Side-chain changes in a minibinder against a TorD family chaperone

The target was a molecular chaperone of the TorD family from Armatimonadota.

Target sequence: MQSTESNVRQEPSSGKILGINPDAKGSRKSRPRRKGRNLSPERQASLALARSRMYLLLSLGFRYPSEETFECLKIECEAVREAIRKGFLPAATADGSLQEEVERLAAFLEDLDFPKFEAEYLRVFTHVITSDCHPCETAYTATHLFQQANKLSDLNGFYRAFGVTPGTERPDHISVEAEFMAYLAQKEARAASTGRPRRASAMYRTQVAFLETHLGPWVRVFAKFVAIKAPSGPHHCLANLVSRFFPWEFAEQGARVHEISGPPKPLPLMQQKEMETEDDECPVFELACSRQGVLGTHADTFGLGGDD

Starting binder sequence: MSDENKKPLPGSLYIVDLGPDPADQVFDMVERGLDEREALRILLAVVRETAREIAAEDLEERDR

Predicted complex (target, then binder):
């Protein structure tokens, strides 16, 4: 009779003598190395949902606001505070306190009304020198128009594979990429909580791929420039959250991210291609498709632990 | 939060109802025994094929 752990493997392939790949050691680490292995389904789901709330907070915080999204931003700020209190997100990382910054953000959001929040957004992100903290990936990662086009197409390939599409923002806008991560994390949580651990693992691996390919390489440099442009206020808090959260997130998920270090260099053709100068909102693909957004103001729609 | 009162969420991403999601189809195969690493490889191949289709459409528009 053996304890559940004494059934540990005796690698059958370890008995293989000679056949012989003497030096394969350097490349065998191809799989993601997520911490927290052997999580219960309930804990995996709770951790994924907490990460989803952080991504939603960042998405709402860095997008052009409306009265409705400003209220959603407050809701997600409180959800992140709760996730920290419950231990599903760390109160601090090696890069600083998340708890202190989210508390400061909450205080700013209670003190500001929507017009003041909108004015601050405009000052930080749409001022004449918008290249200071450009909110789009390709401003940081593409040096040529061909690279930009390929990255934008690849982003849309990811979105389309999961049945979603950007609305009015560019595919590489921070708010779109962050929302997609939140969406994948929600799908992971759903799969874990409904007895589909292999599907949950595939959703996790997709998140790693998206972090490594798209969001991870530029998100912290973006935040550094936001913090410079907004030396105080709610966007400064959001920038600090990015700077402190993402190194922990990469390590926690086992993502191997090669971060860039330079300032944004927006390519002329893409940063000023505004939908408003064309047919406003380019509604064609939205009209041909479902109109249901991904954000969780209808959290019951996804059933992400909602107990309606 | 009843289903009848849902408004379009003010999200940056919207659901596209063009039929079954390619990702869901791949992940259904995982439930039937496909290896998760192979599933990711297939998914990324779908992503790249979609990306090529989008790039081809962009070139077509430019030529008109």
């Amino acid at each position: 009779m053996q304890s559940t752990e004494s059934n540990v493997r005796q690698e059958p392939s370890s008995g293989k003598i000679l056949g012989i790949n003497p030096d394969a050691k350097g490349s065998r680490k191809s799989r993601p190395r997520r911490k927290g292995r052997n999580l219960s389904p309930e804990r995996q789901a709770s951790l994924a949902l907490a990460r989803s709330r952080m991504y939603l907070l960042l998405s709402l915080g860095f997008r052009y606001p409306s009265e409705e999204t400003f209220e959603c931003l407050k809701i997600e700020c409180e959800a992140v505070r709760e996730a920290i209190r419950k231990g599903f997100l760390p109160a601090a990382t090696a890069d600083g306190s998340l708890q202190e910054e989210v508390e400061r953000l909450a205080a700013f959001l209670e003190d500001l009304d929507f017009p003041k929040f909108e004015a601050e957004y405009l000052r930080v992100f749409t001022h004449v020198i918008t290249s200071d903290c450009h909110p789009c990936e390709t401003a940081y990662t593409a040096t040529h128009l061909f690279q930009q086009a390929n990255k934008l197409s690849d982003l849309n390939g990811f979105y389309r594979a999961f049945g979603v599409t950007p609305g009015t923002e560019r595919p590489d806008h921070i708010s779109v990429e962050a929302e997609f991560m939140a969406y994948l994390a929600q799908k992971e949580a759903r799969a874990a909580s409904t007895g589909r651990p292999r599907r949950a693992s595939a959703m996790y691996r997709t998140q790693v791929a998206f972090l490594e390919t798209h969001l991870g390489p530029w998100v912290r440099v973006f935040a550094k420039f936001v913090a410079i442009k907004a030396p105080s206020g709610p966007h400064h808090c959001l920038a600090n959250l990015v700077s402190r959260f993402f190194p922990w997130e990469f390590a926690e998920q086992g993502a191997r991210v090669h971060e860039i270090s330079g300032p944004p260099k927006p390519l002329p053709l893409m940063q000023q291609k505004e939908m408003e100068t064309e047919d406003d909102e380019c509604p064609v693909f939205e009209l041909a498709c479902s109109r249901q957004g991904v954000l969780g103001t209808h959290a019951d729609t996804f059933g992400l632990g909602g107990d309606d | 939060m009843s289903d009848e009162n849902k408004k379009p969420l003010p999200g940056s991403l919207y659901i596209v109802d063009l039929g079954p999601d390619p990702a869901d189809q791949v992940f259904d195969m995982v439930e039937r025994g496909l290896d998760e690493r192979e599933a990711l490889r297939i998914l990324l191949a779908v992503v790249r094929e979609t990306a090529r289709e989008i790039a081809a459409e962009d070139l077509e528009e430019r030529d008109r």

All structures here, and the effects of all sequence changes, were predicted by computation rather than measured.

The first step, A23Y, left the design a much weaker predicted binder. Ala23, in the binder's first helix, had rested against the target's Phe162 and formed a backbone hydrogen bond with its Ala161. With tyrosine, the binder could not be placed reliably on the target. Backbones this close probably leave little room for a large ring.

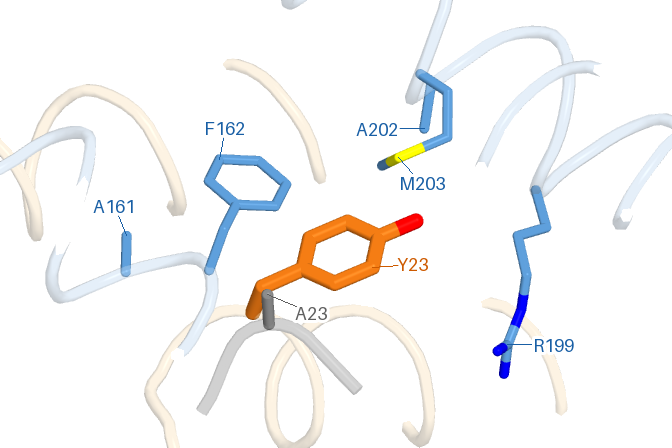
A23Y with the target's Ala161, Phe162, Arg199, Ala202 and Met203, showing the old side chain in gray, the new one in orange and target residues in blue. Dashes in these pictures mark polar contacts in a single prediction; the text counts only contacts that most of the models share.

K7Q had essentially no effect on predicted binding. The binder shifted, but neither lysine nor glutamine at this loop position kept a steady contact with the target. The starting sequence remained the best design so far.

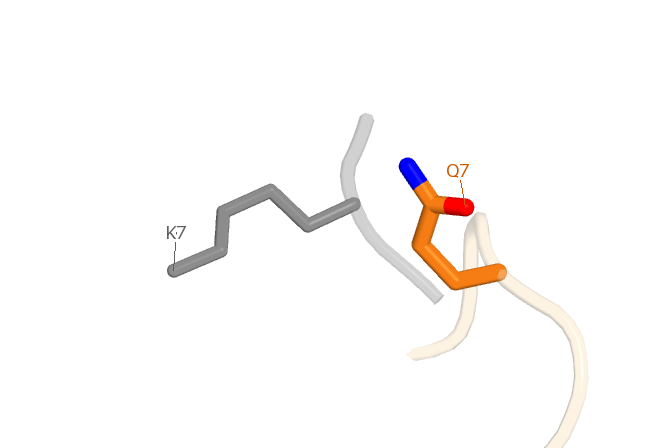
K7Q, with the old binder laid onto the new pose and no target residue near enough to draw.

E31D was predicted to leave the binder holding the target much more tightly. Glu31, in the first helix, had touched the target's Arg196 and made both a salt bridge to its Arg199 and a hydrogen bond to that residue's backbone. Aspartate, one carbon shorter, gave up the hydrogen bond but kept the salt bridge and lay against both arginines. As the binder moved, its Phe27 gained a backbone hydrogen bond to the target's Arg199, and its Pro10 and Val16 reached the target's Cys289 and Met275, respectively. The shorter acid may have let the helix settle closer while preserving the charge pair. E31D was carried forward.

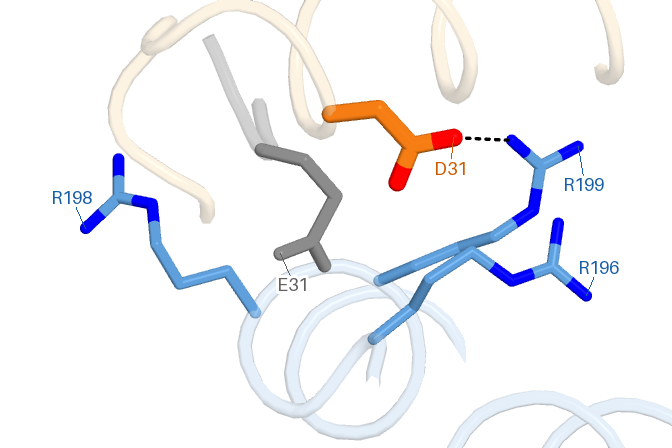
E31D beside the target's Arg196, Arg198 and Arg199.

On that background, P10F made the design a stronger predicted binder. The binder's loop proline had touched the target's Cys72, Phe285 and Cys289. Phenylalanine lay instead against the target's Leu56, Glu179 and Gln186, keeping a backbone hydrogen bond to Arg63 and adding one to Glu179. In the shifted pose, the binder's Leu9 met the target's Tyr183 and the binder's Gly11 also bonded to Glu179, although contacts with the target's Glu281 and Cys282 were lost. Replacing proline frees the backbone and restores its amide hydrogen, which may have helped the loop fit. This became the best design so far.

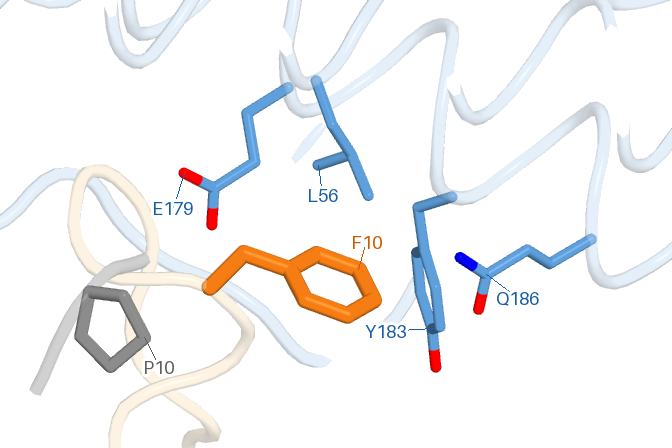
P10F with the target's Leu56, Glu179, Tyr183 and Gln186, the old binder laid onto the new pose.

L13A greatly weakened predicted binding. Leu13, on the binder's strand, had nestled in a largely hydrophobic patch formed by the target's Tyr159, Val164, Thr165, Pro166, Val176, Glu179 and Phe180. Alanine only grazed the target's Arg63 and Glu179. The binder moved, its Tyr14 and Ile15 finding new contacts while its Phe10 lost its backbone hydrogen bonds. A methyl group was probably too small to anchor the strand.

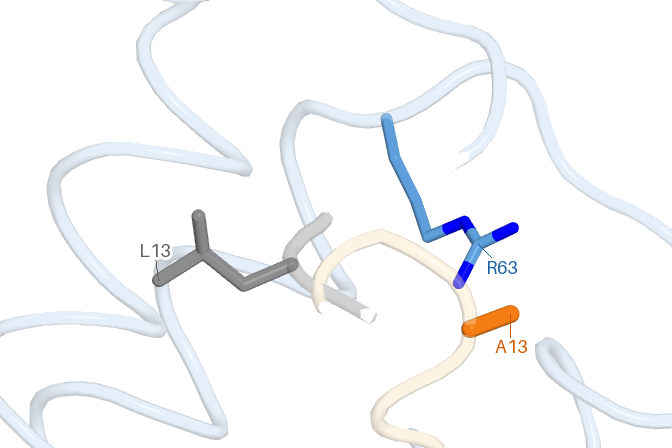
L13A near the target's Arg63, with the old binder superimposed on the new pose.

By the prediction, R62E probably left the binder holding on about as tightly. Neither side chain at this position in the second helix had a lasting contact with the target, which may be why reversing the charge mattered so little. The binder kept Arg62.

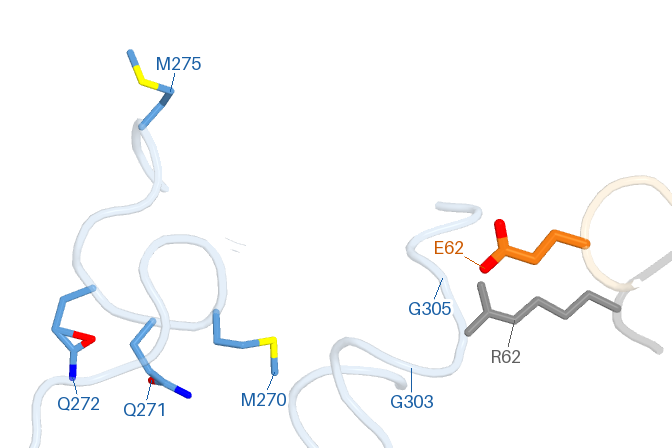
R62E with the target's Met270, Gln271, Gln272, Met275, Gly303 and Gly305.

F10L left the design a weaker predicted binder. Leucine preserved the loop's backbone hydrogen bonds to the target's Arg63 and Glu179 and touched its Leu56 and Leu60, but no longer pressed against its Glu179 or Gln186. The binder's Gly11 also lost its hydrogen bond, and its Leu13 lost touch with the target's Pro166. The broad aromatic ring seems to have supported this loop better than a smaller, branched side chain.

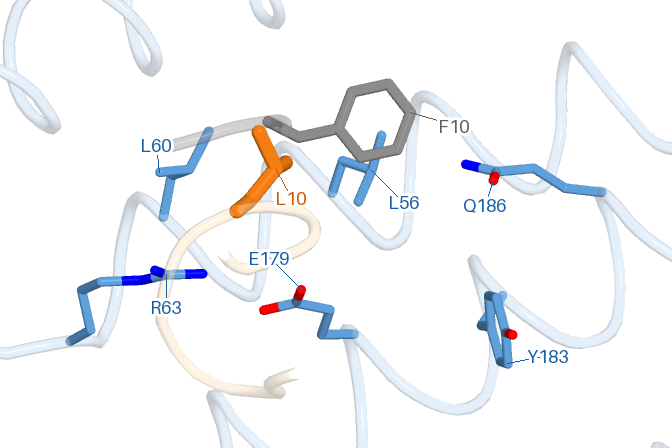
F10L among the target's Leu56, Leu60, Arg63, Glu179, Tyr183 and Gln186.

L9R, next door in the loop, weakened modelled binding. Leucine had leaned on the target's Tyr183, whereas arginine formed a salt bridge with the target's Glu76 and came near its positively charged Arg53. The binder's Ser12 also stopped packing against the target's Ser175. The new charge pair apparently did not make up for the lost packing and the nearby like charge.

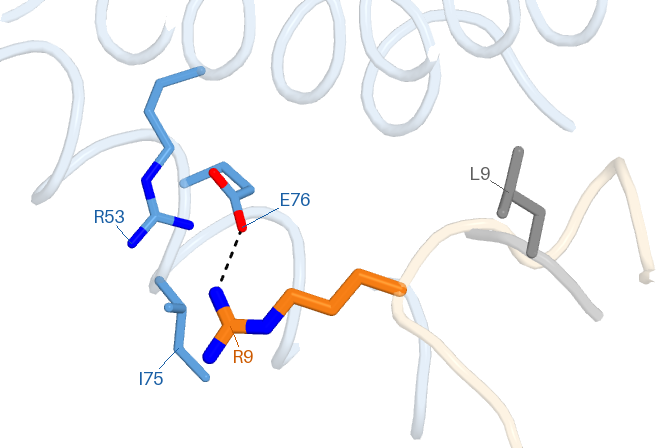
L9R with the target's Arg53, Ile75 and Glu76, the old binder laid onto the new pose.

D28W was predicted to leave the binder gripping the target far less tightly. Asp28, in the first helix, had formed a salt bridge with the target's Arg199. The variant gave no trustworthy arrangement of the complex, so its contacts could not be read. Loss of the negative charge and the bulk of tryptophan are both plausible causes.

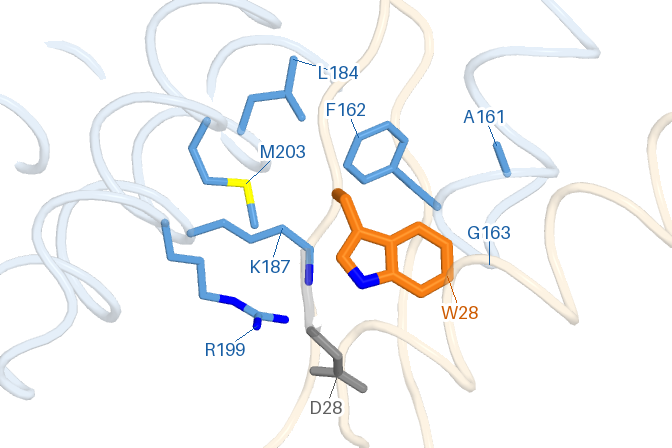
D28W laid onto the earlier design's pose, with target residues including Phe162, Lys187, Arg199 and Met203.

A51I made the design a much weaker predicted binder. Both alanine and isoleucine, in the second helix, touched the target's Ser153, and the only contact lost was between the binder's Thr50 and the target's Gly157. The larger side chain may have nudged the helix away, but the contacts do not explain so large a drop.

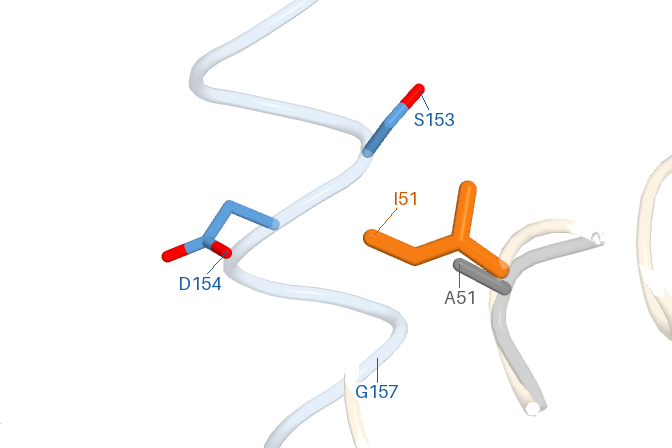
A51I by the target's Ser153, Asp154 and Gly157, with the old binder superimposed on the new pose.

L13T sharply weakened predicted binding. Of the target patch that had surrounded leucine, threonine reached only Val164. The pose changed, and the binder's loop lost contacts with the target's Tyr183, Gln186 and Arg63. Like alanine, threonine is shorter and less hydrophobic than leucine, suggesting that this patch needs filling to hold the strand and loop in place.

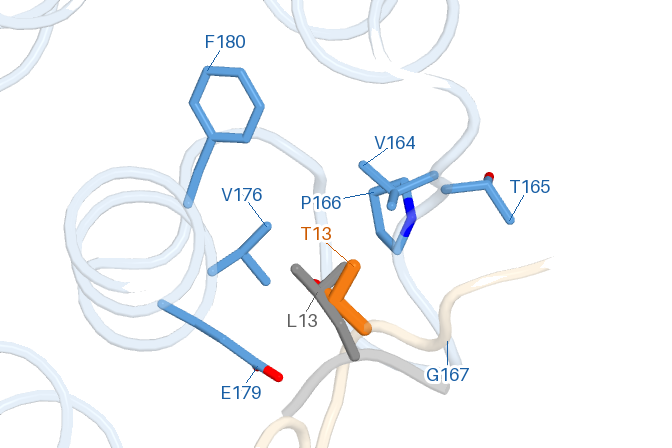
L13T with target residues including Val164, Pro166, Val176, Glu179 and Phe180.

R62H probably left the modelled binder attached about as tightly as before. The pose shifted and histidine touched the target's Met275, where arginine had found no steady partner. That contact brought no clear benefit, and the substitution was not kept.

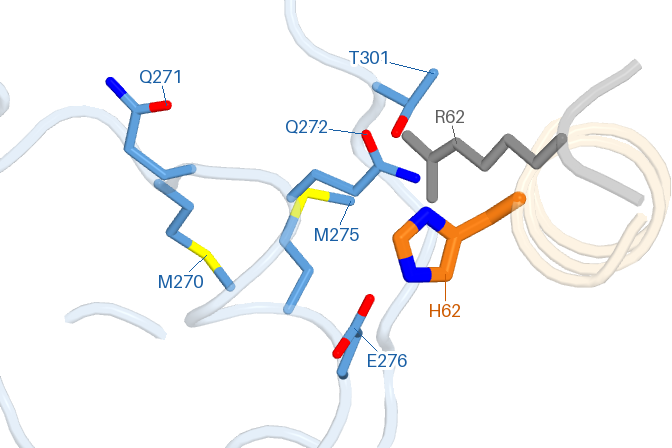
R62H with the target's Met270, Gln271, Gln272, Met275, Glu276 and Thr301.

L9P left the design a far weaker predicted binder. Proline made no lasting contact in place of leucine's with the target's Tyr183. The binder moved, and its Ser12 again lost its packing against the target's Ser175. Both replacements for leucine thus gave up the same contacts, and proline's rigid backbone may have added to the cost.

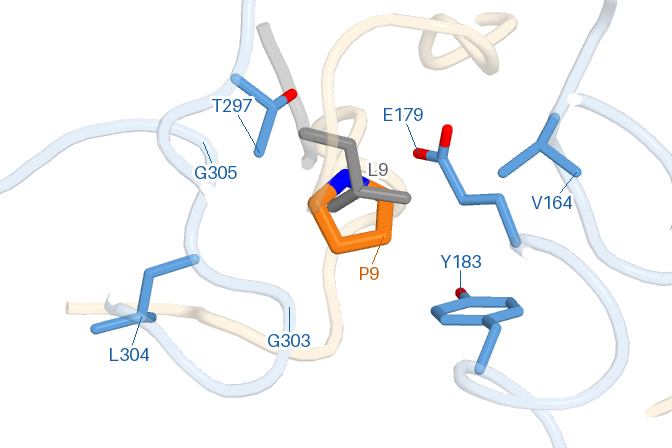
L9P with target residues including Val164, Glu179 and Tyr183.

R37Q had no appreciable effect on computed binding. Arg37, in the second helix, had lain against the target's Arg205 despite their like charges. Glutamine stayed in contact and formed a hydrogen bond with it. However, the binder shifted, and its Glu36 traded contacts with the target's Ser201 and Arg205 for one with Arg198. The gains and losses may have cancelled, and the binder kept Arg37.

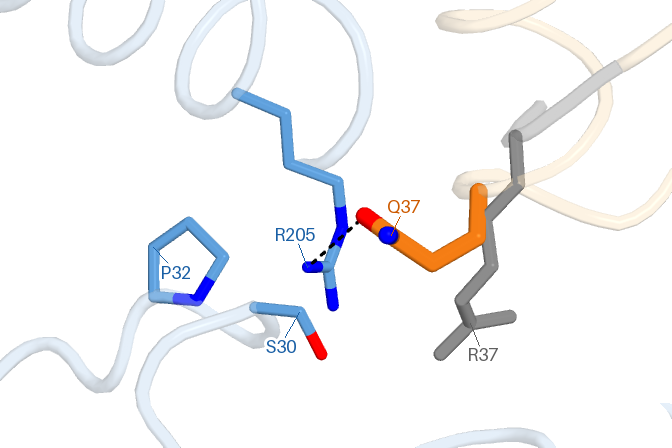
R37Q with the target's Ser30, Pro32 and Arg205.

The best design overall carried E31D and P10F. It had a confidently modelled interface and was predicted to bind far better than the start.

Final binder sequence: MSDENKKPLFGSLYIVDLGPDPADQVFDMVDRGLDEREALRILLAVVRETAREIAAEDLEERDR

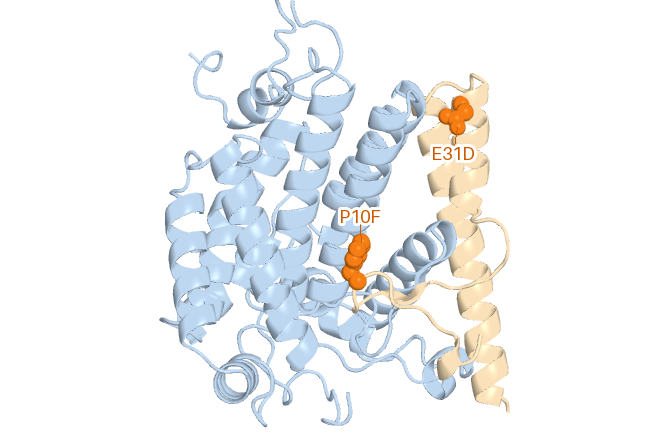
The whole final complex, with the target in pale blue, the binder in pale orange and the side chains changed by P10F and E31D as orange spheres.

The predictions favor a binder with hydrophobic anchors along its loop and strand: Leu9 against the target's Tyr183, an aromatic Phe10 by the target's Leu56 and Gln186, and Leu13 filling the patch around the target's Val176 and Phe180. Backbone hydrogen bonds tie this stretch to the target's Glu179 and its segment from Gly163 to Gly167. On the binder's first helix, they favor acids facing the target's Arg199, with aspartate at position 28 and aspartate over glutamate at 31. Alanine is preferred at binder positions 23 and 51, where the helices meet the target. The binder's Phe27, Leu43, Leu44 and Val47 also cover the target's Phe158 and Phe162, though those positions were not varied.

The predictions argue against bulky side chains at binder positions 23, 28 and 51, small or polar ones at 13, proline at 9 or 10, and arginine at 9. The substitutions tried at 7, 37 and 62 made little difference.